A binder to this site on a GST N-terminal domain-containing protein from Myxococcota faces a mixed chemical problem. Loops bearing a tryptophan and isoleucines lie beside a run of acidic and amide side chains, with helices on the flanks. Covering the nonpolar groups therefore means displacing water from polar neighbours. Here an antibody Fv is varied against that surface. All structures and binding effects described are predicted by computation, and none is measured in a laboratory.

Target sequence: MIIYGASWCGPCHQAAAYLKQRGVPFIEKDIEQDGGAAREMQAKLATAGMRGGSIPVLDVRGKVLVGFDERAVDRALGQAL

Starting Fv: VH: EVKLDETGGGLVQPGRPMKLSCVASGFDFEEKRMNWVRQSPEKGLEWVAQILYEFLGYETYYSDSVKGRFTISRDDSKSSVYLQMNNLRAEDMGIYYCTSVVSYRSYWGQGTLVTVSA VL: DVVMTQTPLSLPVSLGDQASISCRSSQSLLTGSYGTLLHWYLQKPGQSPKLLIYKVSERASGVPDRFSGSGSGTDFTLKISRVEAEDLGVYFCSQTSFMPPTFGGGTKLEIK

Numbering runs sequentially along each chain, with no antibody scheme. Binder residues carry the prefix VH or VL, and unprefixed residues belong to the target.

At the start, VH R33, VH L52 and VH L56 gather around the target's W8. VH R33 also forms a salt bridge with E32, VH Y53 hydrogen-bonds to the same glutamate, and VH Y104 bonds to D30. VL Y34 lies against G5, A6, S7, H13, E28 and D30. Each round modifies the best design so far and is compared with it, and replacements are carried forward only when the variant comes out ahead.

Round 1 combines VH Y53D with VL L37I and is predicted to weaken binding. The aspartate, in CDR-H2, loses the hydrogen bond to E32 and finds no lasting partner, while the isoleucine, in CDR-L1, meets Q33 instead of S7. A short acid plausibly suits the neighbourhood of E32 less well than a ring, although either replacement could be responsible.

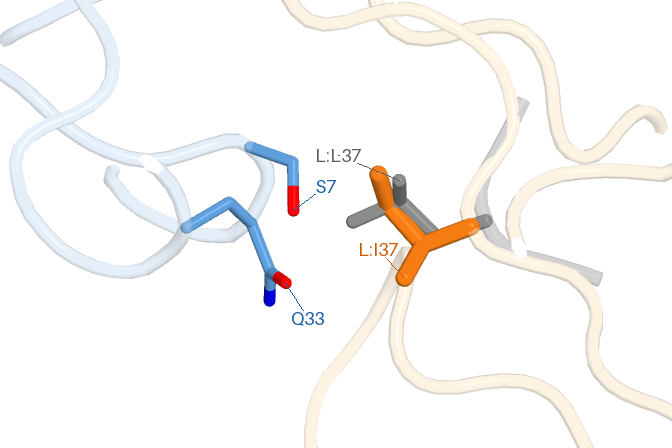
VL L37I near target S7 and Q33, with the old binder laid onto the new pose, the old side chain gray, the new one orange and target residues blue. Dashes in these pictures mark polar contacts in a single prediction; the description keeps to bonds found in a majority of the models.

Round 2, VH E59Y with VL Y34E, is strongly disfavored by the calculation. VH E59 has no stable contact to lose, whereas VL Y34 in CDR-L1 supplies broad packing and a hydrogen bond to the A6 backbone. The variant cannot be placed reliably, but exchanging that ring for a carboxylate beside E28 and D30 is a likely liability.

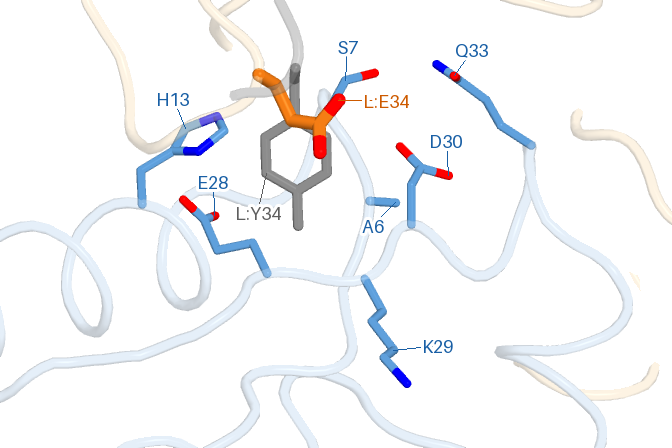
VL Y34E among target residues including S7, H13, E28 and D30.

In round 3, VH Y53G/L56V/Y104F with VL T31N comes out far behind in the prediction. The replacements remove the hydroxyls that bond to E32 and D30, shorten the leucine that reaches W8, S54 and I55, and alter a marginal contact with H13. No dependable pose emerges, and the loss cannot be divided among them.

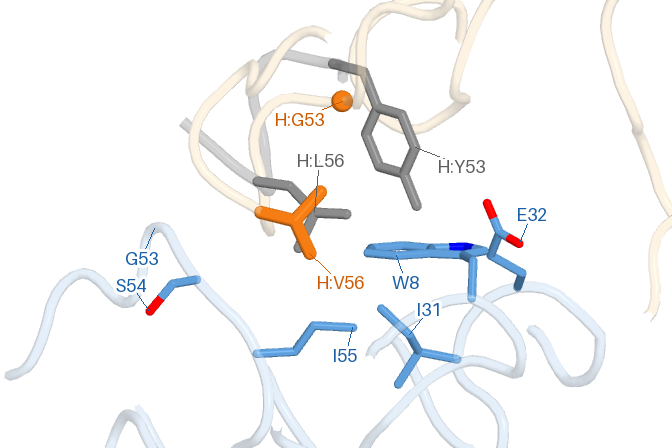
VH Y53G/L56V with target residues including W8, I31, E32 and I55.

Round 4, VH L52V/Y104L, is predicted to be neutral. The valine only grazes W8, and the leucine in CDR-H3 stays against Q33 but cannot bond to D30. New contacts, including VH Y61 against W8 and a hydrogen bond from VL K55 to Q33, may compensate.

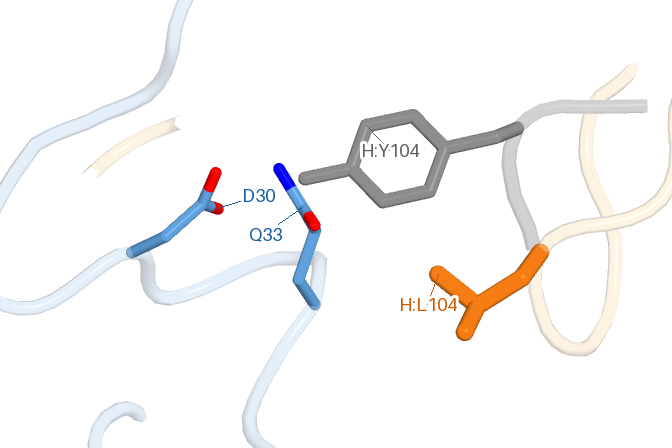
VH Y104L beside target D30 and Q33.

With VH L52D/Y53K and VL S33K/S97L in round 5, the modelled interaction gets much weaker. Charged groups replace the leucine against W8 and the hydroxyl-bearing partners of E32 and E28, while CDR-L3 gains bulk near S7 and H13. Lysines might seem natural partners for those glutamates, but they do not rescue this combination, whose pose remains uncertain.

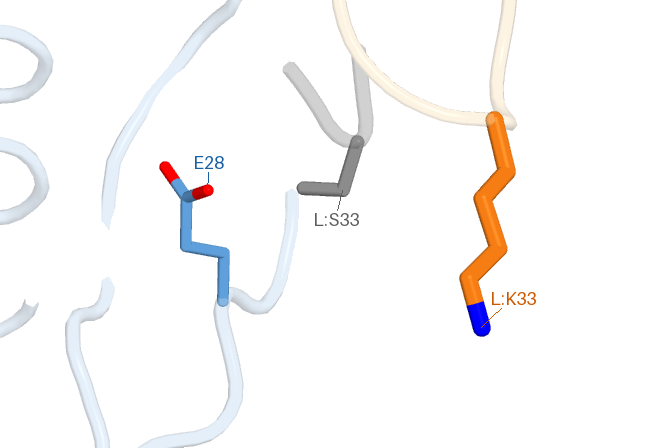
VL S33K near target E28, with the variant laid onto the earlier design's pose.

Round 6 brings VH R33G/E54A together with VL S33A/Y34D and is predicted to be highly deleterious. Glycine removes the CDR-H1 arginine that both covers W8 and pairs with E32, and VL A33 lacks the hydroxyl that bonds to E28. VL D34 again introduces an acid where the ring lay among acids. Any of these could contribute, and the new contacts cannot be assigned with confidence.

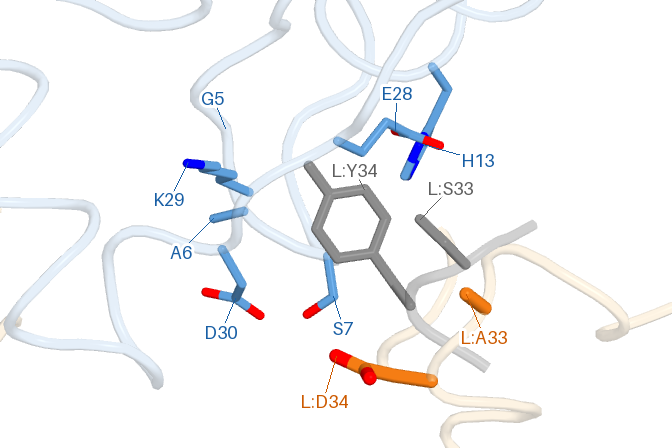
VL S33A/Y34D laid onto the earlier design's pose, with target residues including A6, H13, E28 and D30.

Round 7, VH F55I/S103F/Y104H with VL Y34P, is disfavored by the calculation. Proline can reproduce neither the reach nor the hydroxyl of VL Y34. The VH replacements also alter the partners of M41, Q42, D30 and Q33, so without a trustworthy pose the missing tyrosine is only one candidate cause.

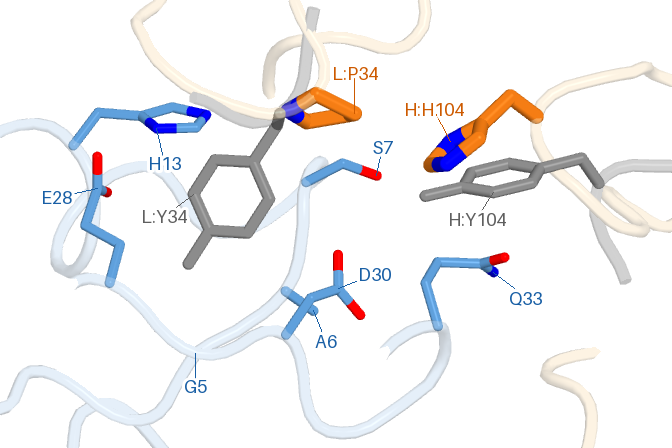
VL Y34P and VH Y104H with target residues including S7, H13, D30 and Q33.

In round 8, VH Y53D/L56V/G57A with VL T31R is predicted to weaken binding greatly. An acid replaces a partner of E32, the leucine at W8 and I55 is shortened, and larger residues take over faint contacts with G53 and H13. The bound arrangement is unresolved, though the overlap with rounds 1 and 3 casts suspicion on the CDR-H2 changes.

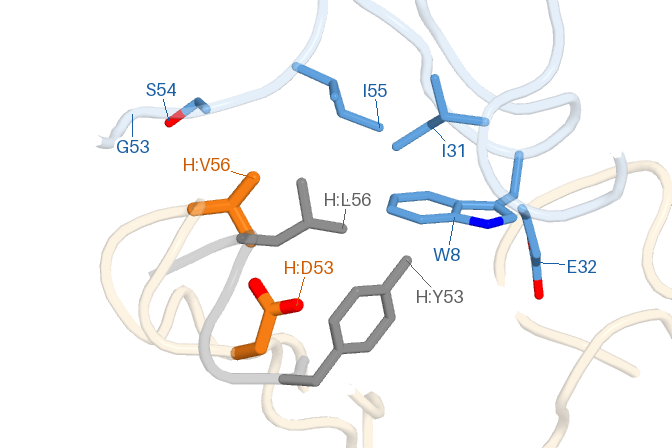
VH Y53D/L56V with target residues including W8, I31, E32 and I55.

Round 9 pairs VH S103N with VL T96G and comes out level in the prediction. The asparagine, like the serine, just brushes Q33, and the glycine in CDR-L3 comes lightly against S7 and W8. The backbone of neighbouring VL S97 gains a hydrogen bond to H13, but VH R33 loses its salt bridge to E32, so gains and losses may cancel.

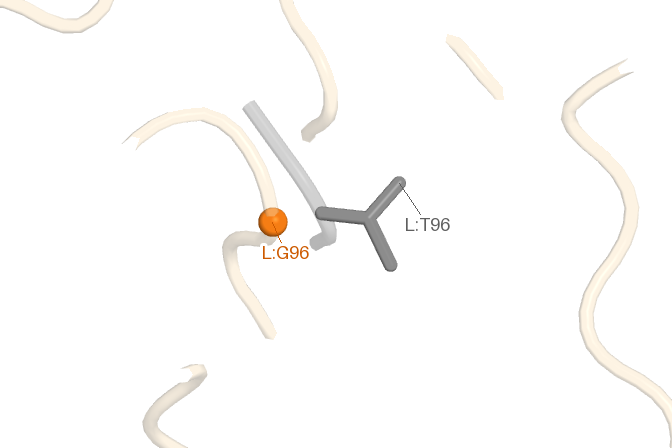
VL T96G, with no target residue close enough to be drawn.

Round 10 makes the single replacement VL G32Y and is predicted to be neutral. Where glycine has no persistent contact, the tyrosine extends from CDR-L1 onto A16, A17 and K20 of a target helix. Covering this extra surface brings no clear benefit by itself, and the contacts do not show why.

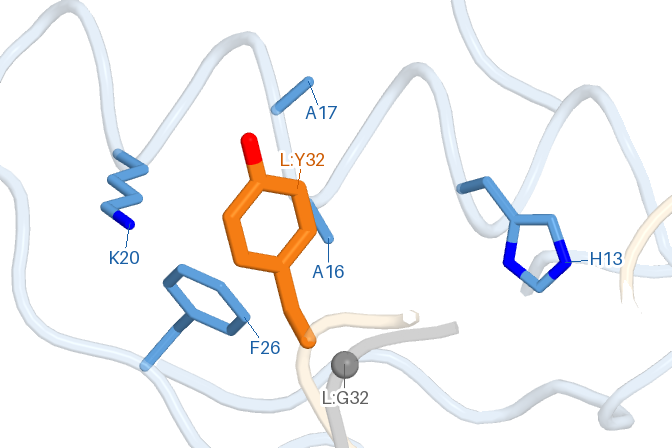
VL G32Y with target H13, A16, A17, K20 and F26.

With VH L52D/L56F in round 11, the modelled interaction is essentially unchanged. The aspartate lets go of W8, and the phenylalanine rests on I31, S54 and I55. A salt bridge also appears between VH D28 and target R39. The leucine at VH 52 thus seems dispensable in this setting, and VH 56 accepts a larger hydrophobic group.

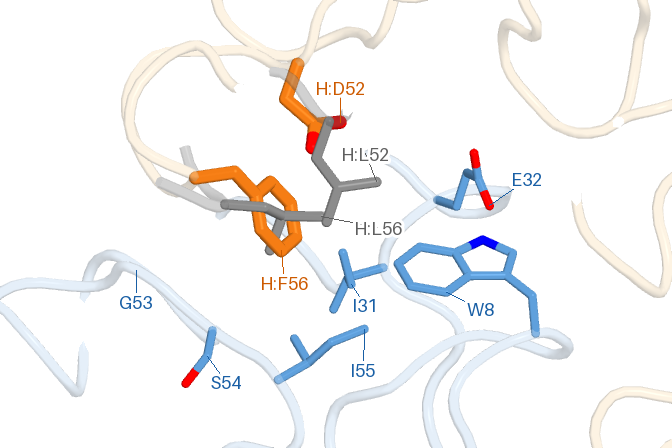
VH L52D/L56F with target residues including W8, I31, S54 and I55.

Round 12, VL S33T, is neither favored nor disfavored by the calculation. Threonine preserves the hydrogen bond to E28 and adds packing against it, while VL Y34 gives up its own contact there. The shared hydroxyl probably explains the equivalence. The starting Fv remains the best design so far.

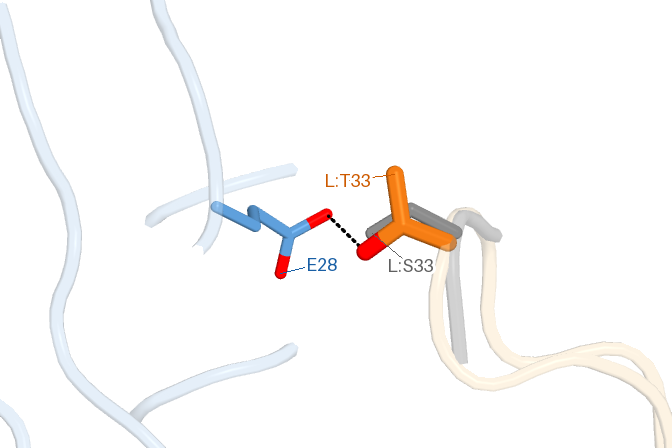
VL S33T beside target E28.

Round 13, VH F55G/L56R/S103N/Y104L, falls far behind in the prediction. Glycine deletes the ring that lies on M41 and Q42, and arginine puts a charge where leucine meets W8 and I55. There is no reliable pose to inspect. Both CDR-H3 replacements have appeared in neutral variants, however, which points tentatively to the loss of hydrophobic side chains from CDR-H2.

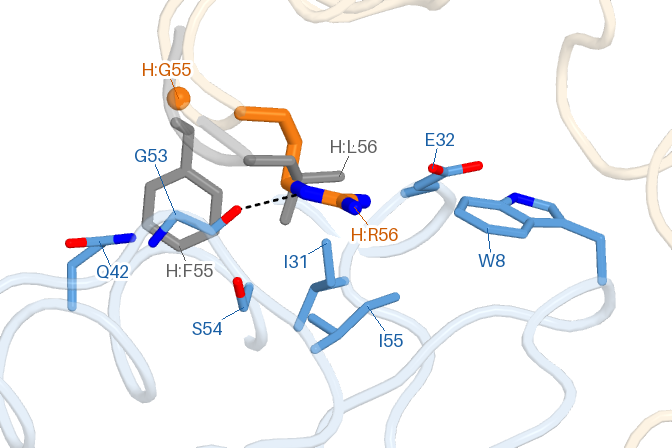
VH F55G/L56R with target residues including W8, I31, Q42 and I55.

Round 14 combines VH G57N/S103N with VL G32Y/F98Y and is predicted to strengthen binding. VL Y98 in CDR-L3 settles against G10 and H13, where phenylalanine makes no steady contact, and VL Y32 covers A16 and K20 farther along the helix. VH N57 closes on G53, while VH N103 still only skims Q33. Broader coverage of the helix may help, but VL G32Y alone is neutral, and no single replacement can take the credit. All four are carried forward.

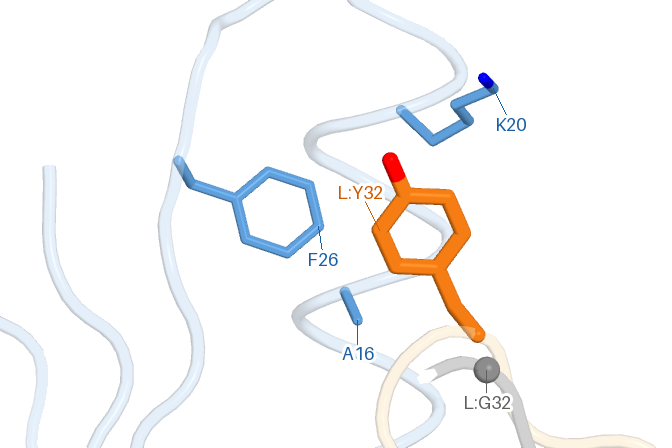
VL G32Y with target A16, K20 and F26.

In round 15, VL V56A/T96G is predicted to be beneficial. VL 56, in CDR-L2, has no regular target contact before or after, and VL 96 remains at the fringe of S7 and W8. Elsewhere, the backbones of VH V101 and VH N103 gain hydrogen bonds to Q33 and VH Y53 reaches I31, while VL Y34 loses bonds to G5 and E28 and VH N57 eases off G53. The effect seems indirect, perhaps a resettling of the loops, and VL T96G brings no net gain in the context of round 9. Both replacements join the best design so far.

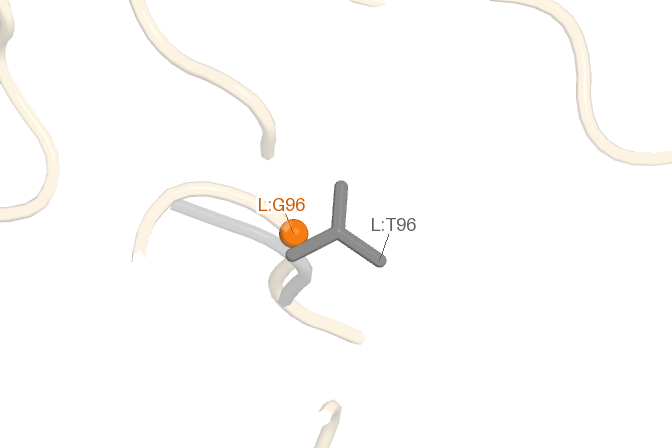
VL T96G, with no target residue near enough to appear.

Round 16, VL T31Y/Y98S, is disfavored by the calculation. The new tyrosine at VL 31 contacts H13, as the threonine already does, whereas serine at VL 98 loses hold of G10 and H13. The missing ring on the helix is the likelier cause, though the two replacements are not separated. Neither is kept.

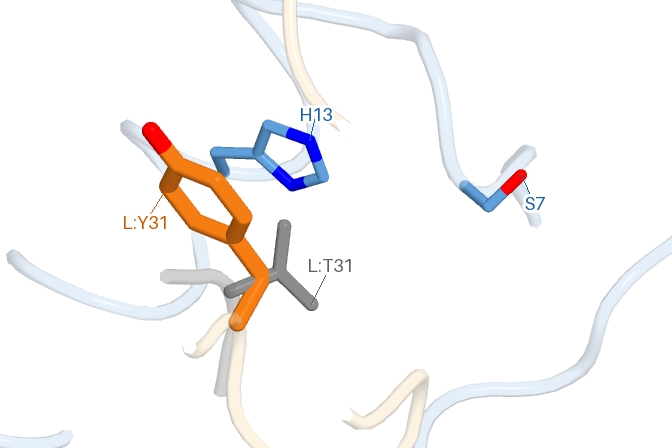
VL T31Y beside target S7 and H13.

With VH Y53F alone in round 17, the modelled interaction gets stronger. By this stage the tyrosine lies against I31 and E32 without its original hydrogen bond, and phenylalanine keeps that packing. Removing a hydroxyl with no target partner plausibly lowers the cost of burying the ring. CDR-H1 also engages more closely, with VH K32 against E32 and Q33 and the VH R33 backbone bonded to E32. The replacement is retained.

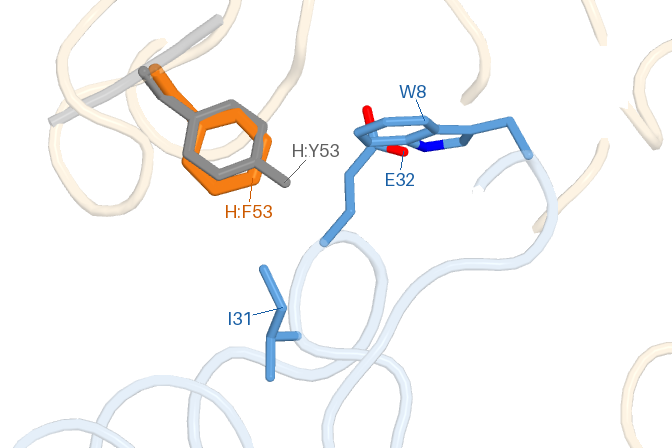
VH Y53F with target W8, I31 and E32.

Round 18, VH E31D with VL Y34H, is predicted to be deleterious. Histidine keeps much of the tyrosine's packing and bonds to E28, but no longer covers H13, and the VL S33 backbone loses its bond to E28. The shorter acid at VH 31 gives up glancing contacts with G35 and R39. The smaller ring may fill its site less well, although both replacements could matter. Neither is adopted.

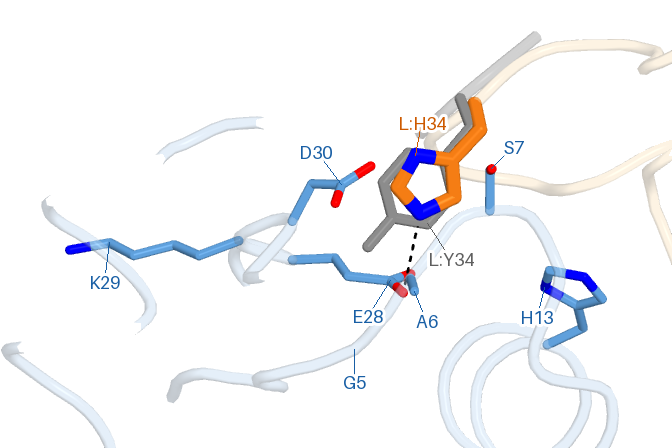
VL Y34H among target residues including A6, S7, H13, E28 and D30.

The best design overall is that of round 17, which carries VH Y53F/G57N/S103N and VL G32Y/V56A/T96G/F98Y. It comes out far ahead of the starting Fv in the prediction, and its interface is modelled with confidence.

Final Fv: VH: EVKLDETGGGLVQPGRPMKLSCVASGFDFEEKRMNWVRQSPEKGLEWVAQILFEFLNYETYYSDSVKGRFTISRDDSKSSVYLQMNNLRAEDMGIYYCTSVVNYRSYWGQGTLVTVSA VL: DVVMTQTPLSLPVSLGDQASISCRSSQSLLTYSYGTLLHWYLQKPGQSPKLLIYKASERASGVPDRFSGSGSGTDFTLKISRVEAEDLGVYFCSQGSYMPPTFGGGTKLEIK

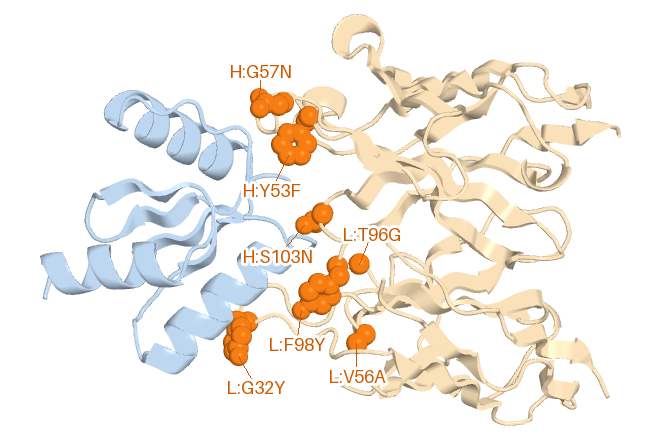
The whole final complex, with the target pale blue, the binder pale orange and the side chains that differ from the start as orange spheres.

The predictions favor a binder that meets W8, I31 and I55 with a hydrophobic CDR-H2. Phenylalanine is preferred at VH 53, the only gain traced to a single replacement, and leucine or phenylalanine suits VH 56. VH F55 extends the patch to A38 and Q42, while VH 52 is more permissive. The polar run is served by VH R33, which covers W8 and pairs with E32, by a small hydroxyl side chain at VL 33 for E28, and by CDR-H3 backbone bonds to Q33. VH Y104 bonds to D30, although leucine is tolerated there in one combination.

On VL, the calculation favors tyrosine at position 34, spanning A6, S7, H13, E28 and D30. Every variant that replaces it falls behind, though always with other changes present. Tyrosines at VL 98 and VL 32 cover the helix from G10 to K20 as part of a favored combination. The changes to avoid, on the evidence of combined replacements, are acids or smaller rings at VL 34, charge or glycine at VH 53, valine or arginine at VH 56, and the loss of the large side chains at VH 33, VH 55 and VL 98.